# Antibody Fv designs against an HTH arsR-type domain-containing protein

Target, an HTH arsR-type domain-containing protein: MKTNELQMKIDLSKVDLVTDCLKVLSNPDRLKILCVLVEDELNVQQIEIRTNVSQPTLSQQLTVLRKNKLVSTRREGKQIFYELRDIRVLKIMQTLYDLYCRS

Starting Fv, with heavy (HC) and light (LC) chains each numbered sequentially: VH: QVQLRESGPGLVKPSQTLSLTCTVSGDSVNADFVEWNWIRQRPGRGLEWIGYISWNGIIEYNPSLRSRIAISLETAKNQLSLRLSSVSAADTAIYYCARMPAPLFQRLYERLGTFWGQGTLVTVSS VL: DIQMTQSPSSLSASVGDRVTITCRASHNVDKYLNWYQQKPGKAPKLLIYAASKLQSGVPSRFSGSGSRTDFTLTISSLQPEDFAAYYCQQIGSKVITFGQGTRLEIK

Folding the sequences together gives this model.
Amino acid sequence: MKTNELQMKIDLSKVDLVTDCLKVLSNPDRLKILCVLVEDELNVQQIEIRTNVSQPTLSQQLTVLRKNKLVSTRREGKQIFYELRDIRVLKIMQTLYDLYCRS
Amino acid sequence: QVQLRESGPGLVKPSQTLSLTCTVSGDSVNADFVEWNWIRQRPGRGLEWIGYISWNGIIEYNPSLRSRIAISLETAKNQLSLRLSSVSAADTAIYYCARMPAPLFQRLYERLGTFWGQGTLVTVSS
Amino acid sequence: DIQMTQSPSSLSASVGDRVTITCRASHNVDKYLNWYQQKPGKAPKLLIYAASKLQSGVPSRFSGSGSRTDFTLTISSLQPEDFAAYYCQQIGSKVITFGQGTRLEIK
Repeated sequence: MKTNELQMKIDLSKVDLVTDCLKVLSNPDRLKILCVLVEDELNVQQIEIRTNVSQPTLSQQLTVLRKNKLVSTRREGKQIFYELRDIRVLKIMQTLYDLYCRS
Repeated sequence: QVQLRESGPGLVKPSQTLSLTCTVSGDSVNADFVEWNWIRQRPGRGLEWIGYISWNGIIEYNPSLRSRIAISLETAKNQLSLRLSSVSAADTAIYYCARMPAPLFQRLYERLGTFWGQGTLVTVSS
Repeated sequence: DIQMTQSPSSLSASVGDRVTITCRASHNVDKYLNWYQQKPGKAPKLLIYAASKLQSGVPSRFSGSGSRTDFTLTISSLQPEDFAAYYCQQIGSKVITFGQGTRLEIK
């Protein structure tokens, strides 16, 4: 059987893409923001309350997440709502939860 | 619609290995964000969790049974399997397989639902 | 292991009664708590997930509340078809545990 031969091939041209994603996820404040966005689309005030990440840090970290396309935005009146859209990030976060947070 | 059905021998002799299969239809055993559980219920007793294997390959077992349990997926047949070794009369129970959403993303219950097989009685007797 | 203790172990009530079943976890499980109903000879049926969210297709007379360690399942107006066993389940730990169950009997 050649299962390990097929499963062990890694496309090394993707390393920078993966590294860029991991760098975005490695910040404690950004990870807290992503955690609250897993369940709900939230505006900035709701994110601040649930994460306890204060301004101006919250706005800075939301900008990083948006520019790296981990979250998307929707305007509703004067409010901006954030949503976690990246299925790859969701899978990573669920795996990290299962490995580290679920005691 | 997702359906689960347990199958295996209804009678197992003491000290032997109980082997059960859960056949899944309506979705793949590789579906994202699900946990494949085995749960049993002894006569007149409550529900007892045996273990799960998750979509991402994480396996967890009930500590009281861990040394005797093996749970696996067979993708080619779209099946979940349970092996429980060295059985005794205390292992007589109705055995259920169940698919449940992974816990971090609770809204998955709305999209994925939960599904249980109808259960199969396994009797351990000489 | 996180131990889940249900109260009461059994309960007799009349149609129309308000019924409350409690579940206590030995450790904080946040909102990772489910409630199941099981009728004789049937597989369990999910009623409530995430402590308070009603599963699709479950009558609105069922509700759940609580967080962390103390949880409650409430049936606002008991119906004859609600005669069953009820179980809480925590999924906050890697080791899944159920409460010992509550048998609800009609007077």

All structures and binding changes described here were predicted by computation, not observed in experiments.

## Design 1

This variant had tyrosine in place of HC Asp32, valine in place of HC Ala102, phenylalanine in place of HC Pro103 and asparagine in place of HC Phe105. Its predicted affinity fell sharply from that of the starting Fv, which remained the current lead.

It could not be placed reliably on the target. Originally, Asp32 formed a salt bridge with target Lys91, while the three CDR-H3 residues lay against target Gln94, Tyr97, Arg102 and Val38. Losing that charge and reshaping the loop could both have mattered.

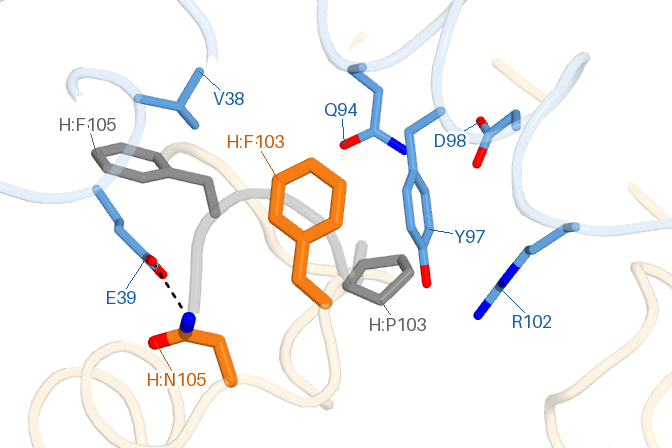
Phenylalanine in place of HC Pro103 and asparagine in place of HC Phe105, with old side chains gray, new ones orange and target residues, including Val38, Tyr97 and Arg102, blue. The close-ups each come from a single predicted structure, whose polar contacts are dashed; the description keeps to bonds found in a majority of the models.

## Design 2

For leucine in place of HC Phe33 and lysine in place of HC Arg107, the prediction was improved binding. This became the current lead.

Leucine kept the ring's contacts with target Leu90, Lys91 and Gln94 but no longer reached Ile87. Lysine stayed against target Glu39 and added a backbone hydrogen bond to it. A smaller hydrophobe may have seated better against the helix, though neither replacement was tested alone.

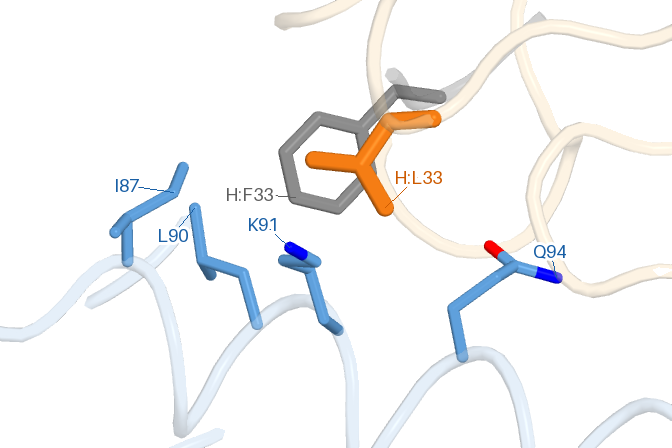
Leucine in place of HC Phe33, with target Ile87, Leu90, Lys91 and Gln94.

## Design 3

Leucine in place of HC Trp55, with arginine in place of LC Lys94, was classed as strongly affinity-reducing in the prediction.

Tryptophan had covered target Lys91 and Gln94, whereas leucine held no lasting contact. The arginine stayed beside target Arg102 and added hydrogen bonds to the backbone of target Asp98 and Arg102. These apparently could not make up for the broad indole surface.

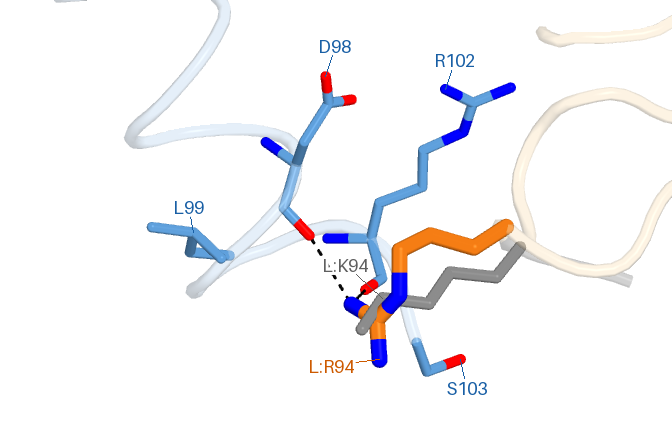
Arginine in place of LC Lys94, with target Asp98, Arg102 and Ser103.

## Design 4

With glutamate in place of HC Asp32, aspartate in place of HC Leu33, isoleucine in place of HC Leu104 and methionine in place of LC Ile96, modelled binding fell far short of the current lead.

No dependable complex emerged. Leu33 had rested against target Leu90, Lys91 and Gln94, where a carboxylate would probably be costly to bury. Asp32's salt bridge and Leu104's hold on target Met93, Gln94 and Tyr97 were also at stake; Ile96 had only grazed target Arg102.

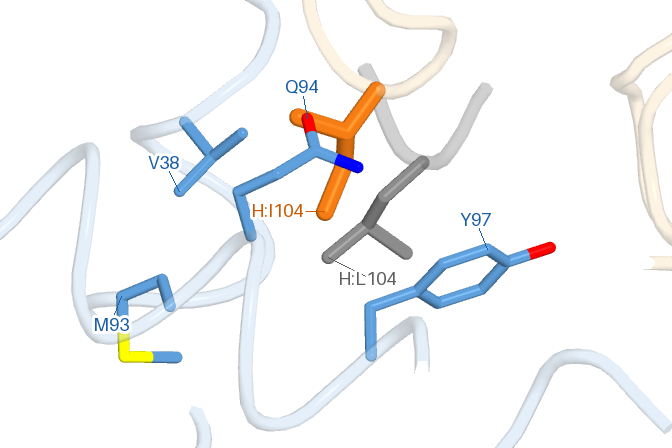
Isoleucine in place of HC Leu104, with target Met93, Gln94 and Tyr97.

## Design 5

Consider glycine in place of HC Pro103 and methionine in place of HC Leu104, which together were predicted to weaken binding greatly.

Position 103 left target Arg102, and position 104 lost Met93, Tyr97 and its backbone hydrogen bond to Gln94. HC Tyr52 and Asn56 also lost hydrogen bonds, to target Arg102 and Thr95, although LC Lys31 gained a salt bridge with target Glu39. Exchanging rigid proline for flexible glycine may have let the interface shift.

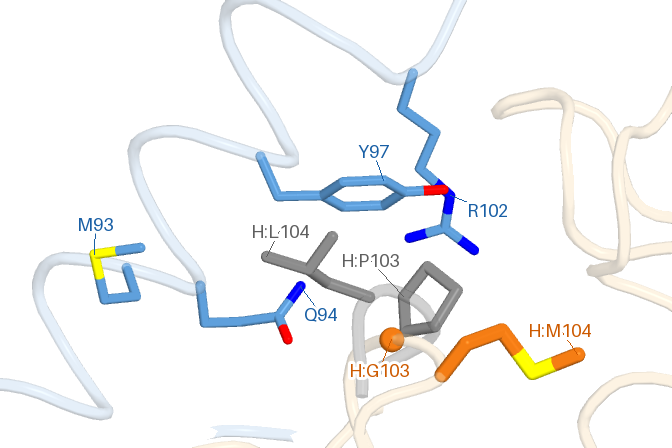
Glycine in place of HC Pro103 and methionine in place of HC Leu104, with target Gln94, Tyr97 and Arg102.

## Design 6

With leucine in place of HC Ala102 and glutamate in place of HC Lys107, computed affinity decreased steeply.

The binding geometry was uncertain, so explanation rests on the old contacts. Alanine had sat against target Gln94, perhaps leaving little room for leucine, and glutamate introduced a negative charge where lysine had met target Glu39.

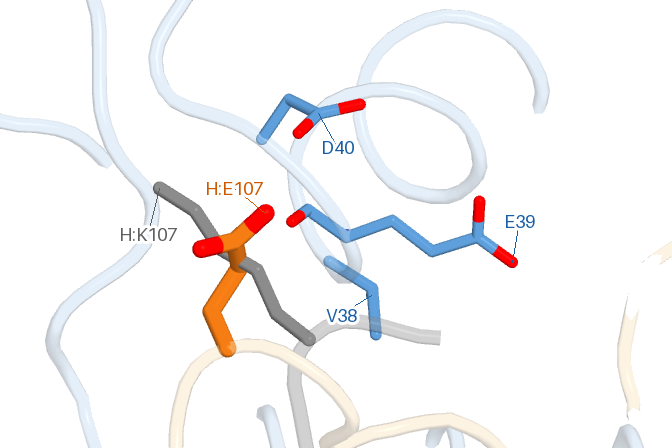
Glutamate in place of HC Lys107, with target Val38, Glu39 and Asp40.

## Design 7

Here the replacements were tyrosine in place of HC Trp55, glycine in place of HC Ala102, isoleucine in place of HC Leu104 and glutamate in place of HC Arg111. Predicted binding worsened greatly.

Tyrosine retained target Lys91 and Gln94, and Glu111 gained a salt bridge with target Arg85. However, glycine only brushed target Gln94, isoleucine reached Val38 but lost the backbone hydrogen bond to Gln94, and HC Leu33 slipped off that glutamine too. A looser grip there plausibly outweighed the gains.

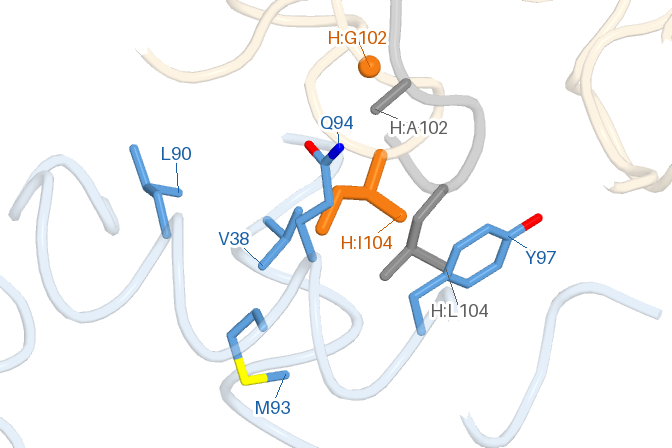
Glycine in place of HC Ala102 and isoleucine in place of HC Leu104, with target Val38, Met93, Gln94 and Tyr97.

## Design 8

Serine in place of HC Ala102, glutamine in place of HC Pro103, phenylalanine in place of HC Leu104 and tyrosine in place of HC Phe105 made a variant predicted to be strongly affinity-reducing.

Locally it looked reasonable: serine stayed against target Gln94, Phe104 reached target Val38, and Gln103 and Tyr105 added hydrogen bonds to target Arg102 and the helix backbone, respectively. But LC Tyr32 lost target Tyr97, and LC Ser93 lost its backbone bond to target Arg102. The bulkier loop may have displaced the light chain.

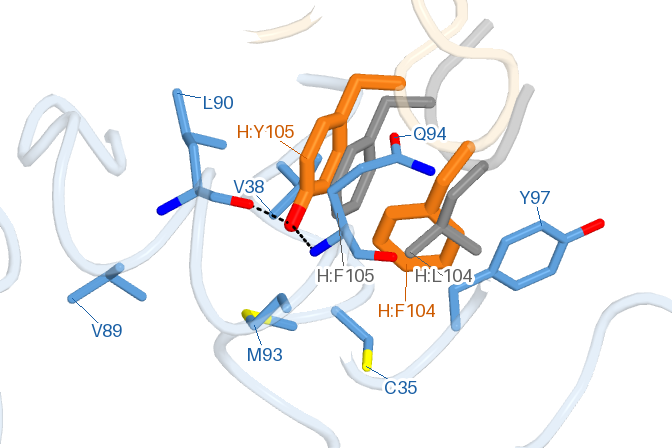
Phenylalanine in place of HC Leu104 and tyrosine in place of HC Phe105, with target Val38, Leu90, Met93, Gln94 and Tyr97.

## Design 9

The variant with phenylalanine in place of HC Leu33 and isoleucine in place of HC Leu104 was predicted to underperform the current lead by a wide margin.

The restored ring reached target Ile87 but lost Gln94. Isoleucine kept leucine's contacts and added target Val38. These modest shifts did not explain so large a drop.

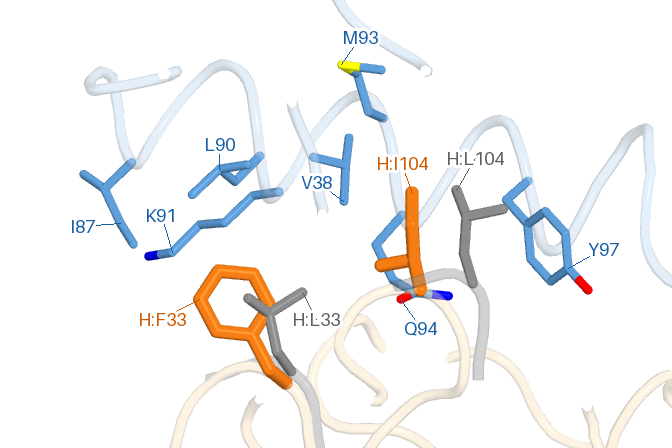
Phenylalanine in place of HC Leu33 and isoleucine in place of HC Leu104, with target Val38, Ile87, Gln94 and Tyr97.

## Design 10

Take phenylalanine in place of HC Leu33, leucine in place of HC Asn56, arginine in place of HC Lys107 and arginine in place of LC Lys94, a set expected to worsen binding.

This undid Design 2, although Phe33 regained target Ile87 and both arginines hydrogen-bonded to target backbone. Leu56 touched target Thr95 but could not supply asparagine's hydrogen bond. HC Tyr52 lost its bond to target Arg102, and HC Ile58 left target Asp98, suggesting a loosened CDR-H2.

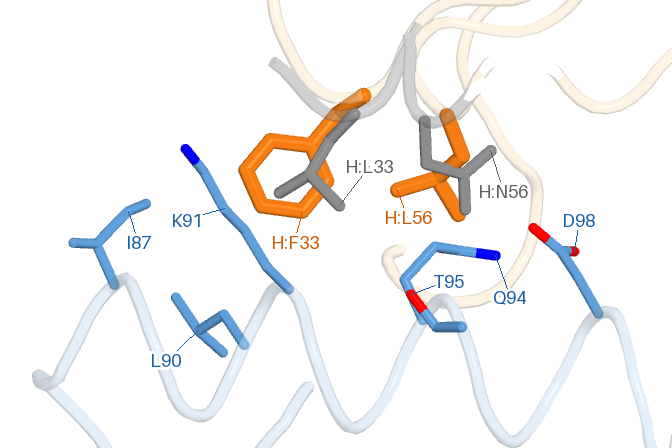
Phenylalanine in place of HC Leu33 and leucine in place of HC Asn56, with target Ile87, Gln94, Thr95 and Asp98.

## Design 11

With isoleucine in place of HC Leu104 and tyrosine in place of HC Arg111, predicted affinity decreased.

Isoleucine again added target Val38, tyrosine gave up only a marginal contact with target Leu90, and the light chain gained polar links to target Glu39 and Tyr97. The contacts did not account for the decline, though beta-branched isoleucine might have strained the loop.

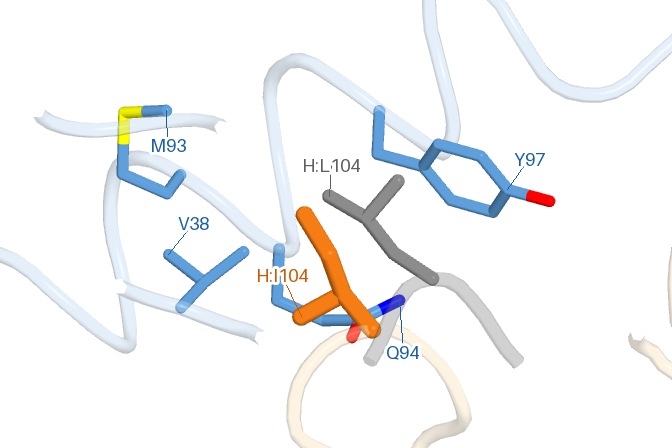
Isoleucine in place of HC Leu104, with target Val38, Met93, Gln94 and Tyr97.

## Design 12

For arginine in place of HC Ile53 and alanine in place of HC Leu104, computed binding improved, and both replacements entered the current lead.

Neither residue at position 53 engaged the target. Alanine gave up target Met93 but kept Tyr97 and the backbone bond to Gln94. Meanwhile HC Tyr52, Pro103 and Phe105 settled against target Arg102, Tyr97 and Glu39, respectively. The smaller side chain perhaps let its neighbours approach, though an indirect contribution from Arg53 remained possible.

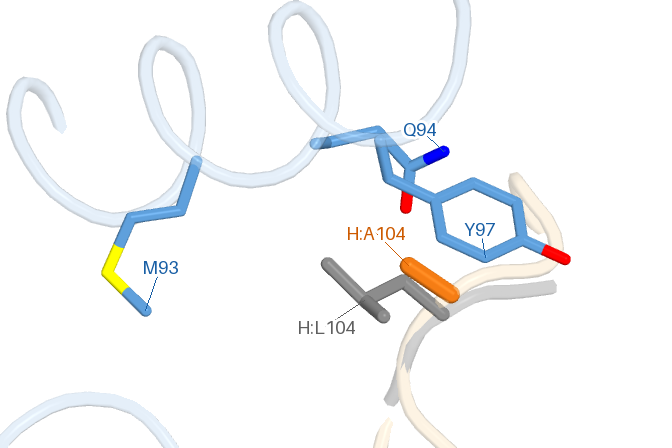
Alanine in place of HC Leu104, with target Met93, Gln94 and Tyr97.

## Design 13

Tyrosine in place of HC Asp32, aspartate in place of HC Ile59, asparagine in place of LC Tyr32 and glycine in place of LC Ser93 were together classed as strongly affinity-reducing by the model.

HC Tyr32 touched target Ile87 and Lys91 but forfeited the salt bridge, and HC Leu33 traded its packing for a backbone bond to target Gln94. The smaller LC residues scarcely reached target Tyr97 and Arg102, while position 59 stayed out of contact. Both chains appeared to lose anchorage.

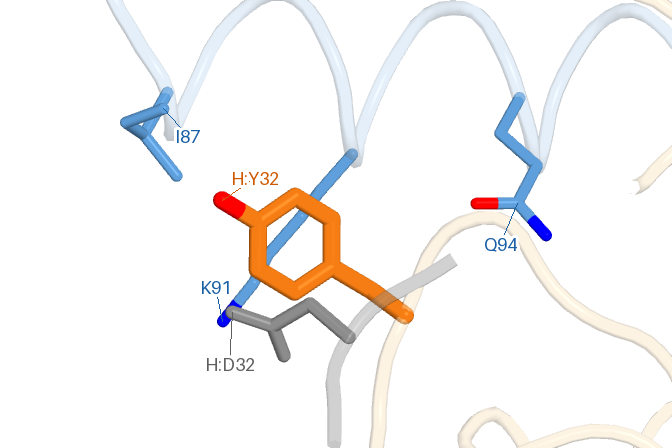
Tyrosine in place of HC Asp32, with target Ile87, Lys91 and Gln94.

## Design 14

The variant with phenylalanine in place of HC Gln106, glutamine in place of HC Tyr109, leucine in place of HC Arg111 and arginine in place of LC Tyr32 outperformed the current lead in predicted binding, and succeeded it.

LC Arg32 lay against target Tyr97, as tyrosine had, and added a hydrogen bond. Phe106 preserved the backbone bond to target Glu39, HC Ala104 gained packing with target Gln94, and Gln109 and Leu111 stayed clear of the target. The new hydrogen bond was a plausible contributor, but was never isolated.

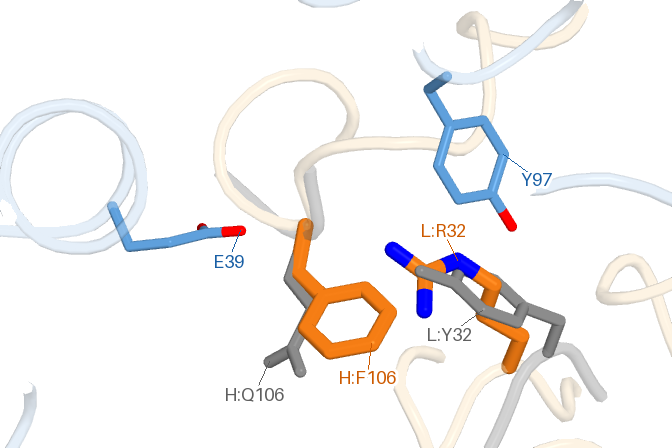
Arginine in place of LC Tyr32 and phenylalanine in place of HC Gln106, with target Glu39 and Tyr97.

## Design 15

Consider valine in place of HC Phe106 and aspartate in place of HC Lys107, a pair predicted to impair binding severely.

Valine kept the backbone bond to target Glu39. Aspartate lost lysine's bond and set its own negative charge beside that glutamate, making repulsion a likely cause. HC Phe105 also left target Glu39, and HC Asn56 lost a hydrogen bond to target Asp98.

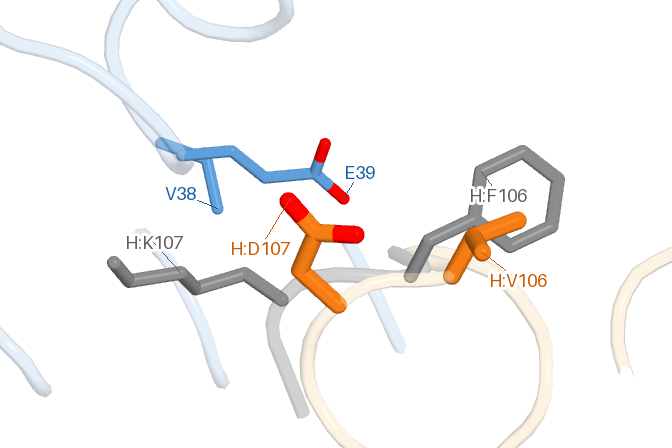
Valine in place of HC Phe106 and aspartate in place of HC Lys107, with target Val38 and Glu39.

## Design 16

With phenylalanine in place of HC Leu33 and serine in place of HC Phe106, modelled affinity decreased greatly.

The ring at 33 added target Ile87, and serine added a hydrogen bond to target Glu39 alongside the backbone one. The contacts left the loss unexplained, but every return to Phe33 had now accompanied weaker predicted binding.

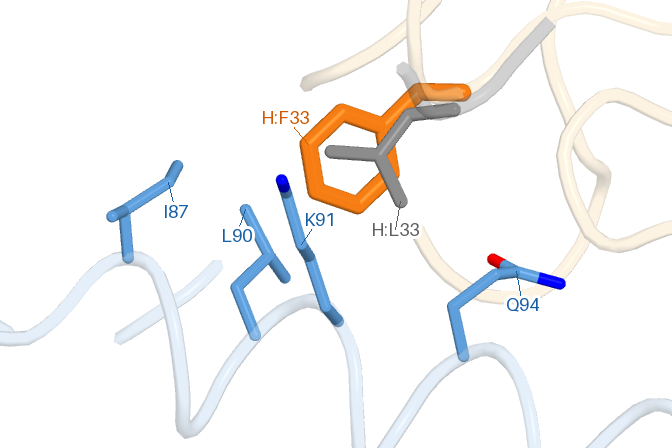
Phenylalanine in place of HC Leu33, with target Ile87, Leu90, Lys91 and Gln94.

## Design 17

For threonine in place of HC Ala102 and histidine in place of HC Phe106, the prediction was much poorer binding.

Threonine added a hydrogen bond to target Gln94, and histidine retained the backbone bond to target Glu39, but HC Pro103 lost target Tyr97. The branched threonine may have nudged the loop out of position.

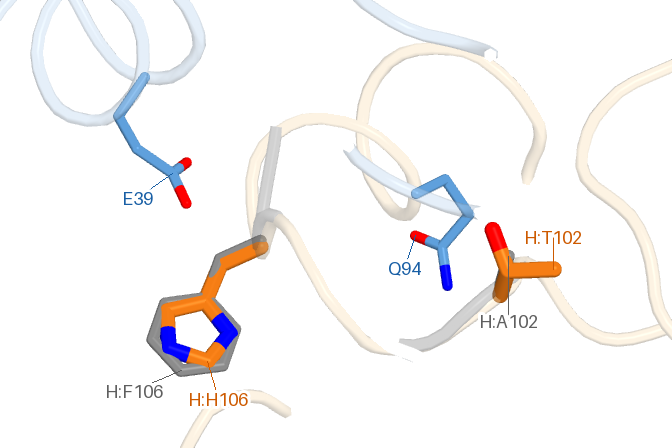
Threonine in place of HC Ala102 and histidine in place of HC Phe106, with target Glu39 and Gln94.

## The final design and what the target favored

Design 14, which also carried the replacements from Designs 2 and 12, was the best overall, with a confidently modelled interface and far better predicted binding than the starting Fv.

Final sequence: VH: QVQLRESGPGLVKPSQTLSLTCTVSGDSVNADLVEWNWIRQRPGRGLEWIGYRSWNGIIEYNPSLRSRIAISLETAKNQLSLRLSSVSAADTAIYYCARMPAPAFFKLQELLGTFWGQGTLVTVSS VL: DIQMTQSPSSLSASVGDRVTITCRASHNVDKRLNWYQQKPGKAPKLLIYAASKLQSGVPSRFSGSGSRTDFTLTISSLQPEDFAAYYCQQIGSKVITFGQGTRLEIK

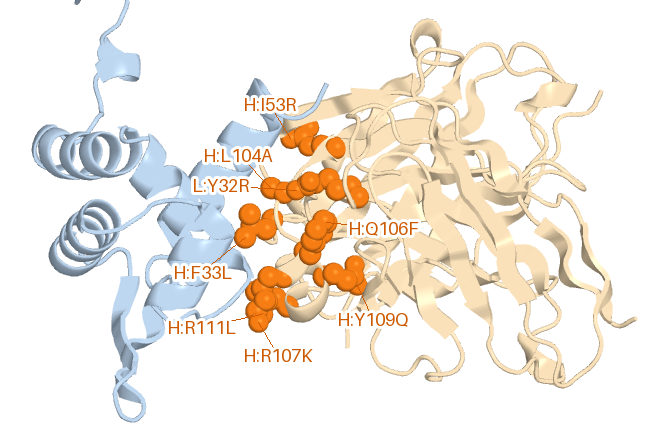
The whole final complex, with the target pale blue, the binder pale orange and side chains that differ from the start as orange spheres.

Because replacements always came in groups, these preferences are inferences. Along the target helix from Leu90 to Asp98, the predictions favored an acidic HC Asp32 opposite target Lys91, leucine over phenylalanine at HC 33, a broad aromatic at HC Trp55 and a hydrogen-bonding HC Asn56. In CDR-H3 they favored a compact Ala102, Pro103 and Ala104 against target Gln94 and Tyr97, followed by hydrophobic Phe105 across target Cys35, Val38, Leu90 and Met93.

Target Glu39 was best served by backbone hydrogen bonds from HC Phe106 and a positively charged HC Lys107. Target Tyr97 suited LC Arg32, which offered both packing and a hydrogen bond. Target Arg102 was held by acidic HC Glu35, HC Tyr52 and the backbones of LC Ile91 and Ser93.

The predictions argued against an acid at HC 107, against glycine or larger residues at HC 102 and 103, and against isoleucine, methionine or phenylalanine at HC 104. Extra contacts alone often failed to improve predicted binding; a close fit that kept both chains engaged seemed to matter more.